Engineer: The target is the CXXX repeat peptide modification system protein from Eubacteriales, possibly just one domain of it: MMNHIKVGKVTVAEKNFMLPIYNRRASLEELILTVSEKVHPDLYGKINNDLASTRIEYDNWWQKMQQKYSWKVNQNGYWIMDFNTCEVMLNEECEQANV

The starting binder is an antibody Fv, numbered sequentially along each chain: VH: QVQLVQSGGGVVQPRRSLRLSCAASGFTFSDYYMHWVRQAPGKGLEWVAVILDEGKLKYYADSVKGRFTVSRDNSKNTLYLQMNSLRAEDTSVYYCARGPGGDRGRSAPQYHFRTWGQGTLVTVSS VL: QPVLTQPPSASGSPGQRVTISCSGSSSDIEDLYMNWYQQLPGTAPKLLIYSNNNRASGVPDRFSGSKSGTSASLAISGLQSEDEAVYYCAAFLMDISDSWVFGGGTKLTVL

The two are predicted to dock like this:
Amino acid sequence: MMNHIKVGKVTVAEKNFMLPIYNRRASLEELILTVSEKVHPDLYGKINNDLASTRIEYDNWWQKMQQKYSWKVNQNGYWIMDFNTCEVMLNEECEQANV
Amino acid sequence: QVQLVQSGGGVVQPRRSLRLSCAASGFTFSDYYMHWVRQAPGKGLEWVAVILDEGKLKYYADSVKGRFTVSRDNSKNTLYLQMNSLRAEDTSVYYCARGPGGDRGRSAPQYHFRTWGQGTLVTVSS
Amino acid sequence: QPVLTQPPSASGSPGQRVTISCSGSSSDIEDLYMNWYQQLPGTAPKLLIYSNNNRASGVPDRFSGSKSGTSASLAISGLQSEDEAVYYCAAFLMDISDSWVFGGGTKLTVL
């Protein structure tokens, strides 16, 4: 089970910058599931290129936030953002209790 | 303790098939992407495949695309690699590795392999 | 696909500092984050450094990483006999296939 620990927040402006990147990435990931590379190679290639560019934008935003805020890290966990509250949570593995 | 325990290797003739297994414990397997990475004898590491946490999205290196199939059974905490049409150049130690966790769309990048299986040797020889 | 190039070997005496280079073949590598893996003889790889310069848990602070443009470096200070291993740089390529590229590996010998 994962624990959720609040480590910080981003500003509304920072979230508003990320939200279209998140939406585009999510849409492209869903879209590519519906396209056969064998049947539609040009369309597949276009989606693949757009996704790669969007992933770079996604990664750059998180790196800028990490540099700015220096949130708590845990390699056995990961950061996740709530777009409604602008909160950043550290999700980490719970140690299982002995039963 | 986080563990990946592999099985299913062996010696096999070219154009035959083999299935590798990787059993996970000590973490919430269904939350994590899983990868296969191989290493030919005396050579470096080569990425082979990824399967996302729910098992719907799968991607392959060009060298194995169309011949290998990665799959997972989250109820059994087990990752699989089905290797068909095997070639001599597929001879390698095959490692499973734990990838990133969580919702890729909202989570920060976690582009590293923290946990590796012990490796299993596949030898393709005529 | 970009290539990560490492020297095939490196050496140093106990207590010395050694560096292992990792050079990318194209500008596409400039925006990517570098990992470093240690592989002791007969064992699976182990994560040392992620995101260019962050040490993995349990990795001594005598290991450090850096990256500038398309080039990355792993530094090992206070070299010890147990550091004798093969060291790989690696990067996630950001493509739809979630592809990874590994350097060819550098075999470090402790003299």

How does it sit?

Analyst: Every structure and binding outcome here comes from computation rather than experiment. Heavy-chain CDR-H3 lies along a target strand, with heavy-chain Arg106 and Ala108 pairing backbone to backbone with target Met81 and Trp79. Light-chain CDR-L3 rests against the target helix carrying Arg55, which forms a salt bridge with light-chain Asp98. Light-chain Tyr33 touches target Asp59 and Gln63 farther along that helix.

Engineer: Does the light-chain Phe92Gln mutant hold the target more tightly?

Analyst: The predictions say yes, so it becomes the parent. The CDR-L3 phenylalanine only grazes target Arg55, and glutamine makes no lasting contact. Light-chain Met94 also stops packing against target Asp59, so the contacts leave the gain unexplained.

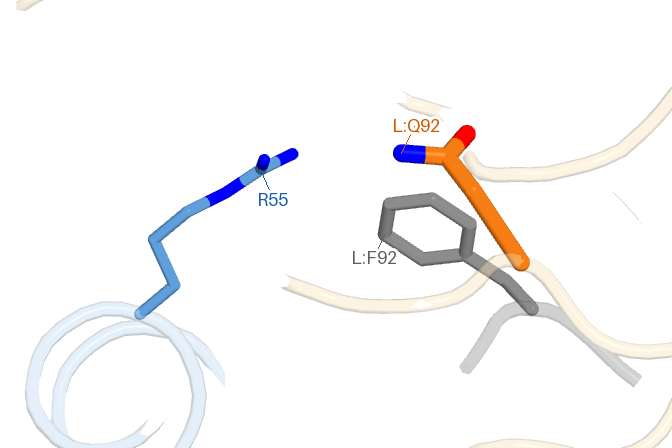
Light-chain Phe92Gln near target Arg55, with the old side chain gray, the new one orange and target residues blue. Only one of the repeated predictions is pictured each time, with dashes for its possible hydrogen bonds; a bond that most other predictions lack is treated as absent in the text.

Engineer: Is heavy-chain Arg106Tyr enhancing, neutral or detrimental?

Analyst: Enhancing for predicted affinity, and it carries forward. The CDR-H3 arginine lies against target Ile80, Met81 and Phe83. Tyrosine keeps the backbone bond to Met81, gives up Ile80 and reaches target Met18, Leu19 and Tyr22. An uncharged ring probably suits this hydrophobic patch better. Salt bridges also form from heavy-chain Arg98 and Asp103 to target Glu93 and Arg25, respectively.

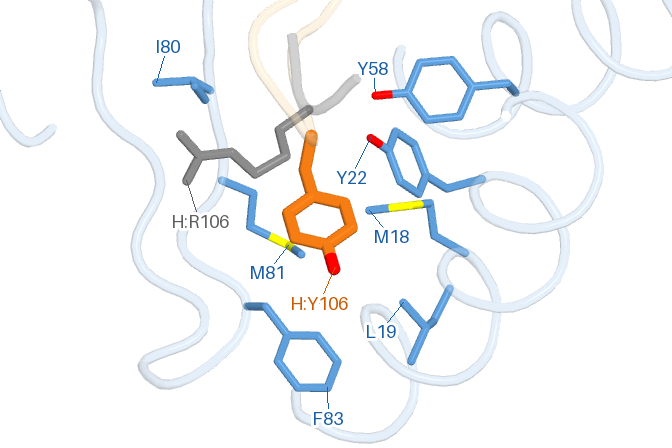
Heavy-chain Arg106Tyr among target Met18, Leu19, Tyr22, Met81 and Phe83.

Engineer: How would you rate heavy-chain Gly105Gln?

Analyst: Most likely harmful to modelled binding, so the parent stays. Glycine brushes target Tyr22, Arg25 and Tyr58, while glutamine finds no stable partner. Its heavy-chain neighbours suffer too: Arg104 loses a hydrogen bond to target Tyr78, and Tyr106 leaves target Met18. The loop may need glycine's small size or backbone freedom here.

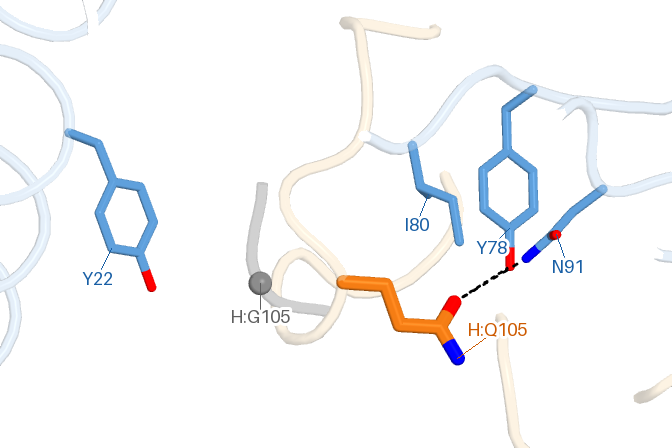
Heavy-chain Gly105Gln with target Tyr22, Tyr78, Ile80 and Asn91.

Engineer: Does binding survive heavy-chain Arg114Asp intact?

Analyst: No, it is predicted to weaken sharply, and the substitution is dropped. Arginine, at the base of CDR-H3, hydrogen-bonds to the backbone of target Gln75. Aspartate is shorter, oppositely charged and unable to donate such a bond. That may explain the loss, but the mutant's placement is too uncertain to read its contacts.

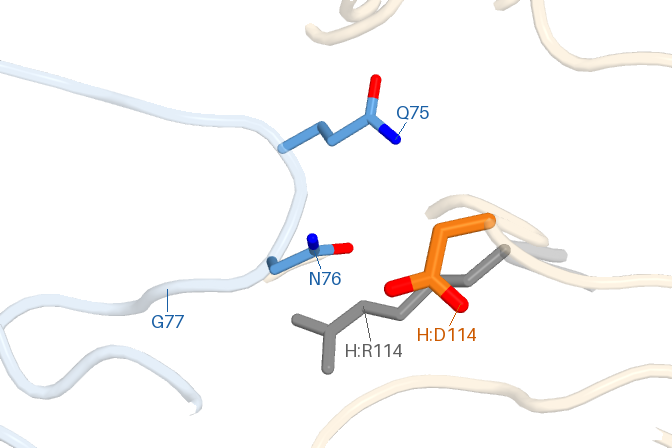
Heavy-chain Arg114Asp beside target Gln75, Asn76 and Gly77.

Engineer: Is light-chain Tyr33Phe positive, negative or null for affinity?

Analyst: Strongly negative in the predictions, so tyrosine stays. This CDR-L1 residue hydrogen-bonds to the backbone of target Asp59. Phenylalanine, lacking the hydroxyl, only packs against target Gln63 and Gln66, and heavy-chain Tyr106 slips off target Met18 and Leu19. This polar helix face seems to favor a hydrogen-bonding side chain.

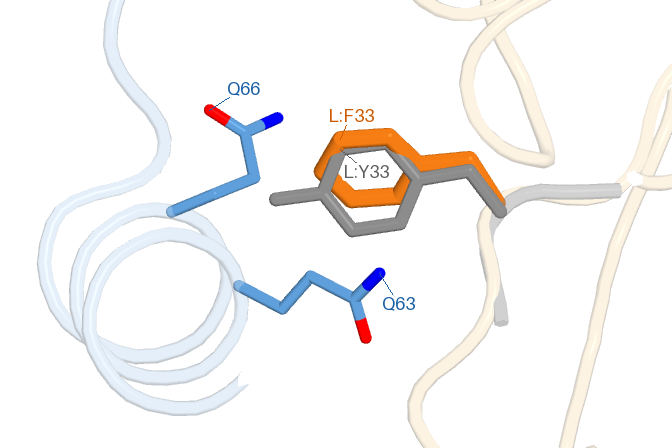
Light-chain Tyr33Phe with target Gln63 and Gln66, the old binder overlaid on the new pose.

Engineer: How does heavy-chain Arg104Gly/His112Leu affect the favorability of binding?

Analyst: Computed favorability goes down steeply, and neither substitution is kept. In the parent's CDR-H3, arginine hydrogen-bonds to target Tyr78, and histidine rests on target Gln75 and bonds to its backbone. Neither replacement has a polar side chain or holds a contact. The bridge from heavy-chain Asp103 to target Arg25 also goes. The two substitutions' shares cannot be separated.

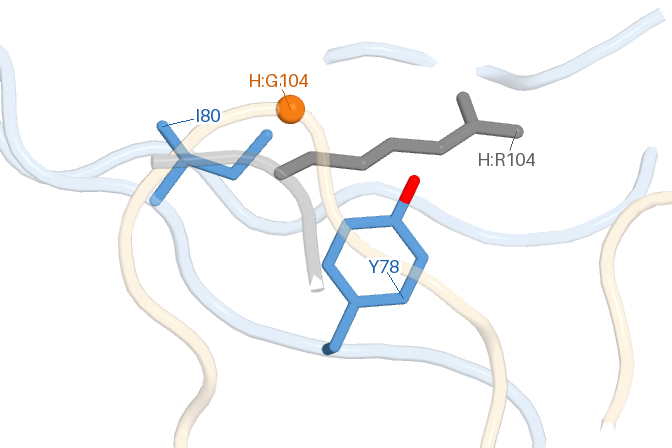
Heavy-chain Arg104Gly with target Tyr78 and Ile80.

Engineer: Does heavy-chain Ser107Gly give a tighter hold?

Analyst: Seemingly not; the predicted grip loosens greatly, and the parent stands. Serine packs against target Tyr78 and Ile80 while its backbone bonds to target Tyr58 and Trp62. Glycine retains only the Tyr58 bond, and new bonds to that tyrosine from neighbouring backbone do not compensate. Even this small side chain may help seat CDR-H3 between helix and strand.

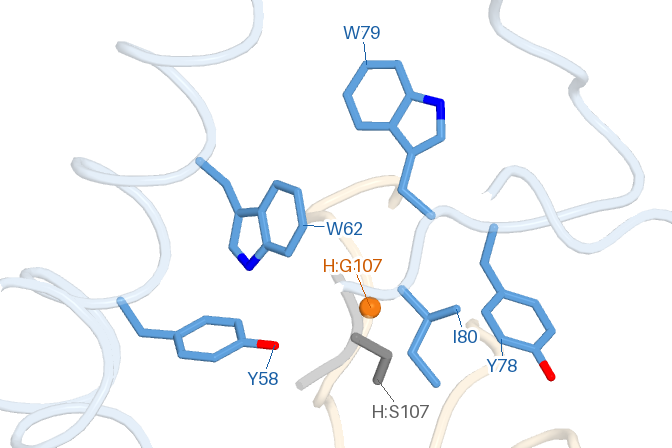
Heavy-chain Ser107Gly among target Tyr58, Trp62, Tyr78, Trp79 and Ile80.

Engineer: How would you classify light-chain Leu32Asn?

Analyst: Severely detrimental to predicted binding, so it is discarded. The CDR-L1 leucine has no persistent contact with the target, and the mutant has no reliable docking position. The contacts offer no explanation, though an effect on loop shape is possible.

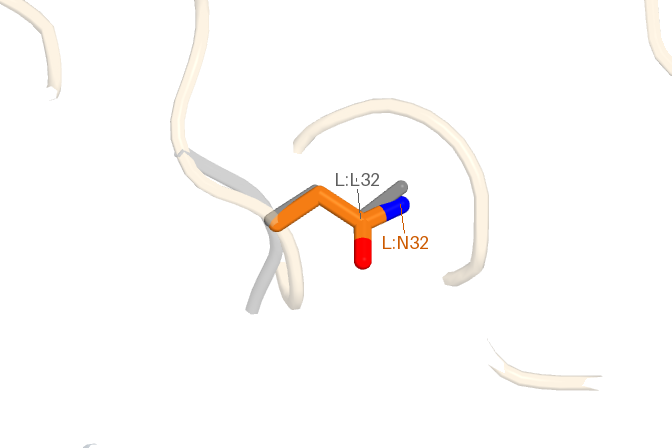
Light-chain Leu32Asn, with the mutant overlaid on the earlier design's pose and no target residue close enough to draw.

Engineer: What is your rating for heavy-chain Tyr106Val/light-chain Ser97Pro?

Analyst: Most likely beneficial to modelled binding, making this the new parent. Valine retains target Met18, Tyr22, Phe83 and the Met81 backbone bond, trading Leu19 for Trp62. In CDR-L3, serine has no regular partner, whereas proline packs against target Ala52, Arg55 and Ile56. The pose shifts, and heavy-chain Arg104 replaces heavy-chain Arg98 in the bridge to target Glu93. Both new side chains offer compact nonpolar packing, but neither can be credited alone.

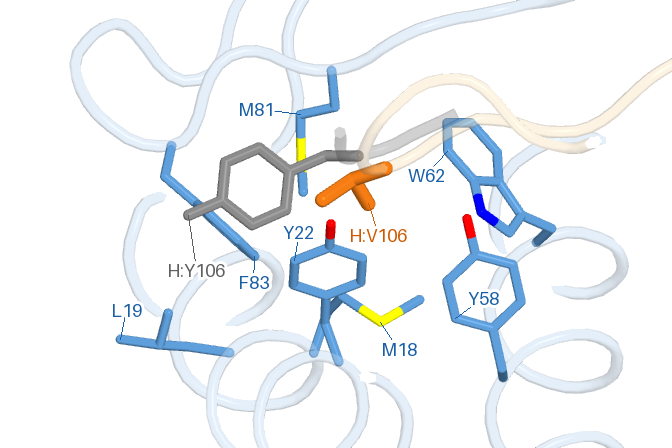
Heavy-chain Tyr106Val among target Met18, Tyr22, Trp62, Met81 and Phe83.

Engineer: Does binding come through heavy-chain Gly26Asn intact?

Analyst: No, the computed binding is much weaker, so glycine remains. It sits in CDR-H1 and just skims target Gln96, while asparagine makes no sustained contact. So small a contact change does not account for the drop. Perhaps the loop relies on a bend that glycine makes easily.

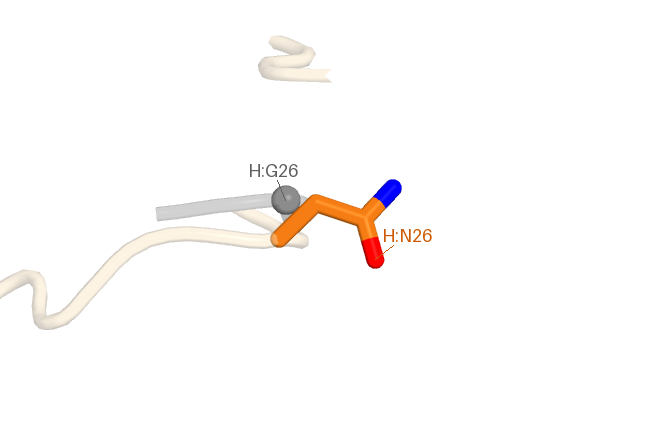
Heavy-chain Gly26Asn, with the old binder overlaid on the new pose and no target residue within drawing range.

Engineer: Would you call light-chain Leu32Thr positive, negative or null?

Analyst: Most likely null for predicted affinity, and the parent is retained. Leucine now grazes target Gln63, and threonine grazes Gln63 and Gln66. Light-chain Tyr33 loses a bond to target Gln67 but gains packing on target Trp79. Polarity alone therefore seems not to explain the asparagine result, although that came from a different parent.

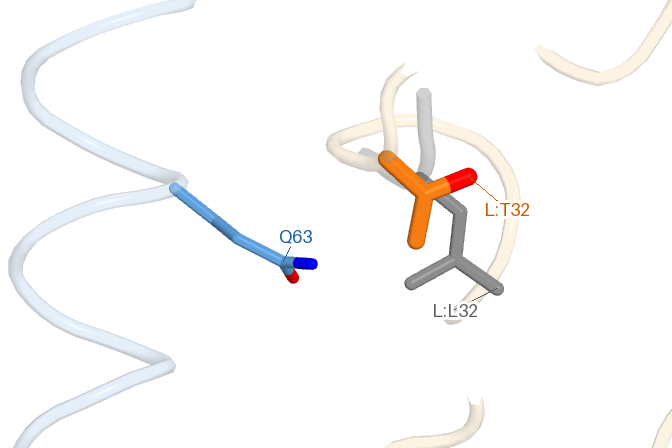
Light-chain Leu32Thr near target Gln63.

Engineer: What happens to the favorability of binding with heavy-chain Gly105Ile/light-chain Ile96Met?

Analyst: It is predicted to fall a long way, and both are set aside. The glycine lightly touches target Tyr22, Arg25 and Tyr58, and the CDR-L3 isoleucine skims target Ile56. The mutant cannot be placed with confidence. Trouble from a side chain at heavy-chain 105 would fit the glutamine result, but the methionine may contribute.

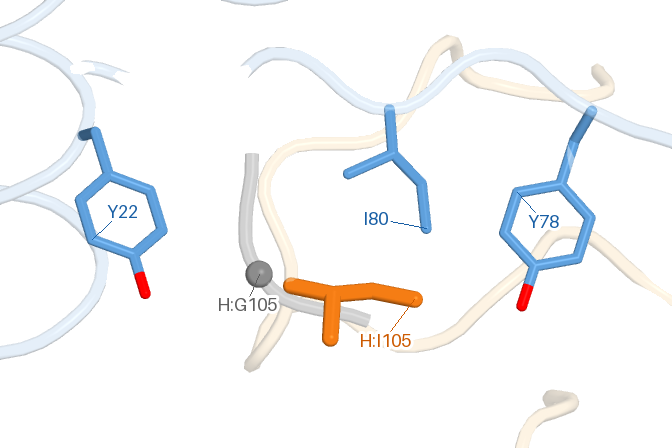
Heavy-chain Gly105Ile with target Tyr22, Tyr78 and Ile80.

Engineer: Does the light-chain Tyr33Asn/Met94Ser mutant grip more tightly?

Analyst: Seemingly not; its modelled grip stays similar, and the parent is unchanged. In this pose, tyrosine packs against target Gln66 and Gln67 and bonds to the Gln67 backbone. Asparagine hydrogen-bonds to both and, through its backbone, to target Gln63. Methionine's packing on target Asp59 and Gln63 gives way to serine's faint touch on target Ile56. Gains and losses may cancel. Together with the phenylalanine result, this suggests hydrogen bonding matters more than a ring at light-chain 33.

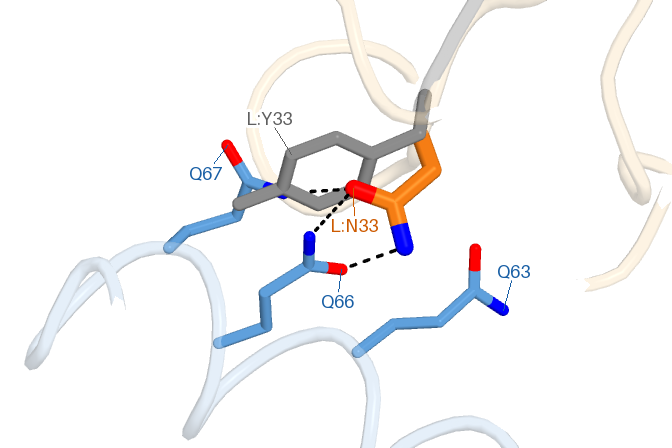
Light-chain Tyr33Asn with target Gln63, Gln66 and Gln67.

Engineer: Is the effect of heavy-chain Phe27Gly enhancing, neutral or detrimental?

Analyst: Detrimental to computed affinity, so it is not adopted. Phenylalanine only brushes target Gln96, and glycine loses even that. Farther away, heavy-chain Gln110 stops packing against target Gly77 and Trp79. The ring may support CDR-H1 and the adjoining loops, which would make the effect indirect.

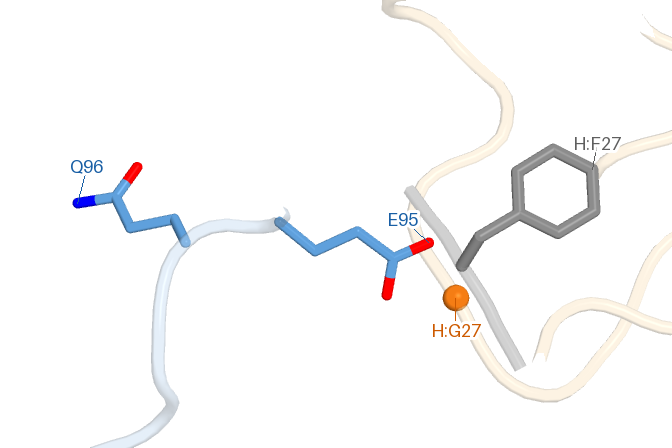
Heavy-chain Phe27Gly near target Glu95 and Gln96.

Engineer: How do you rate heavy-chain Val106Gly/light-chain Asp98Gly?

Analyst: Most likely very harmful to predicted binding, so the parent stays. Valine's hydrophobic packing and its backbone pairing with target Met81 vanish, leaving glycine with a backbone bond to target Tyr58. Removing the aspartate relieves a like-charge approach to target Asp59 but sacrifices its bridge to target Arg55. Heavy-chain Asp103 picks up that arginine, apparently without making up the difference. Either substitution could be responsible, or both.

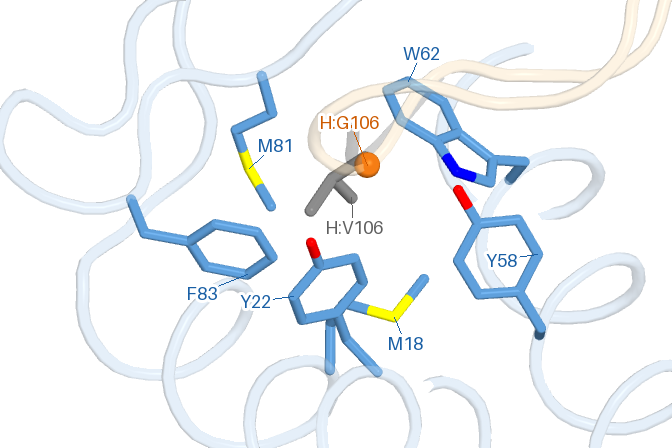
Heavy-chain Val106Gly among target Met18, Tyr22, Tyr58, Trp62, Met81 and Phe83.

Engineer: Is binding left intact by light-chain Asn54Ile?

Analyst: No, it weakens in the predictions, and asparagine is kept. Both side chains pack against target Val73 from CDR-L2, so a hydrophobic one might look suitable. However, the pose shifts: heavy-chain Arg104 loses its bridge to target Glu93, and heavy-chain Val106 leaves target Met18. Those distant losses may outweigh the packing gained elsewhere.

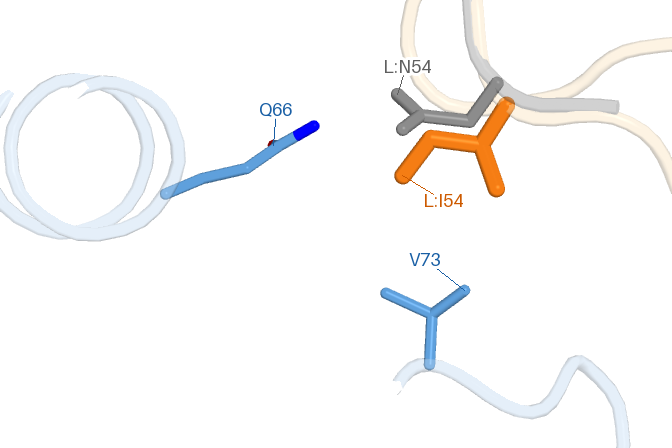
Light-chain Asn54Ile with target Gln66 and Val73, the old binder overlaid on the new pose.

Engineer: Which design comes out best overall?

Analyst: The one carrying heavy-chain Arg106Val and light-chain Phe92Gln/Ser97Pro. It has a confidently modelled interface and is predicted to bind far better than the start: VH: QVQLVQSGGGVVQPRRSLRLSCAASGFTFSDYYMHWVRQAPGKGLEWVAVILDEGKLKYYADSVKGRFTVSRDNSKNTLYLQMNSLRAEDTSVYYCARGPGGDRGVSAPQYHFRTWGQGTLVTVSS VL: QPVLTQPPSASGSPGQRVTISCSGSSSDIEDLYMNWYQQLPGTAPKLLIYSNNNRASGVPDRFSGSKSGTSASLAISGLQSEDEAVYYCAAQLMDIPDSWVFGGGTKLTVL

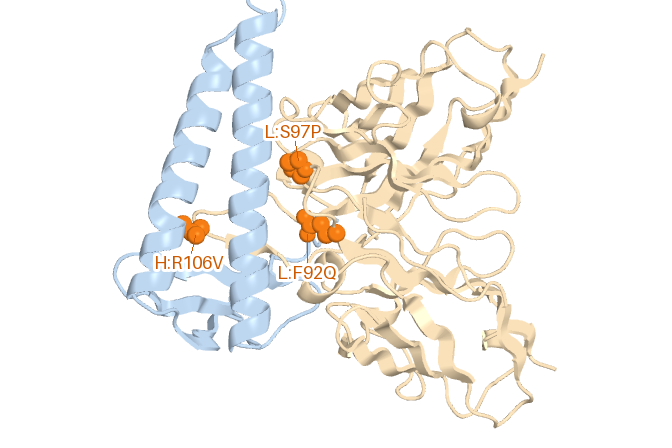
The whole final complex, with the target pale blue, the binder pale orange and side chains that differ from the start as orange spheres.

Engineer: What does this target want from a binder?

Analyst: The predictions favor a CDR-H3 that pairs with the target's strand, through the backbone of heavy-chain Val106, Ala108 and Gln110 to target Met81, Trp79 and Gly77. Heavy-chain 106 does best with an uncharged, hydrophobic side chain against target Met18, Tyr22 and Phe83, flanked by glycine at heavy-chain 105 and serine at 107.

Around that core, the favored design matches charges: heavy-chain Asp103 with target Arg25, heavy-chain Arg104 with target Glu93, and light-chain Asp98 with target Arg55. Light-chain 33 appears to need a hydrogen-bonding side chain for the glutamine-rich helix face. Light-chain Pro97 packs against target Ala52 and Ile56, though its own contribution is not isolated, and light-chain Gln92 is favored without a direct contact.

The predictions argue against adding bulk at heavy-chain 105, stripping the side chains beside it, reversing the charge of heavy-chain Arg114, or putting asparagine at light-chain 32. They also favor keeping heavy-chain Gly26 and Phe27 and light-chain Asn54, where substitutions cost modelled affinity despite little direct contact.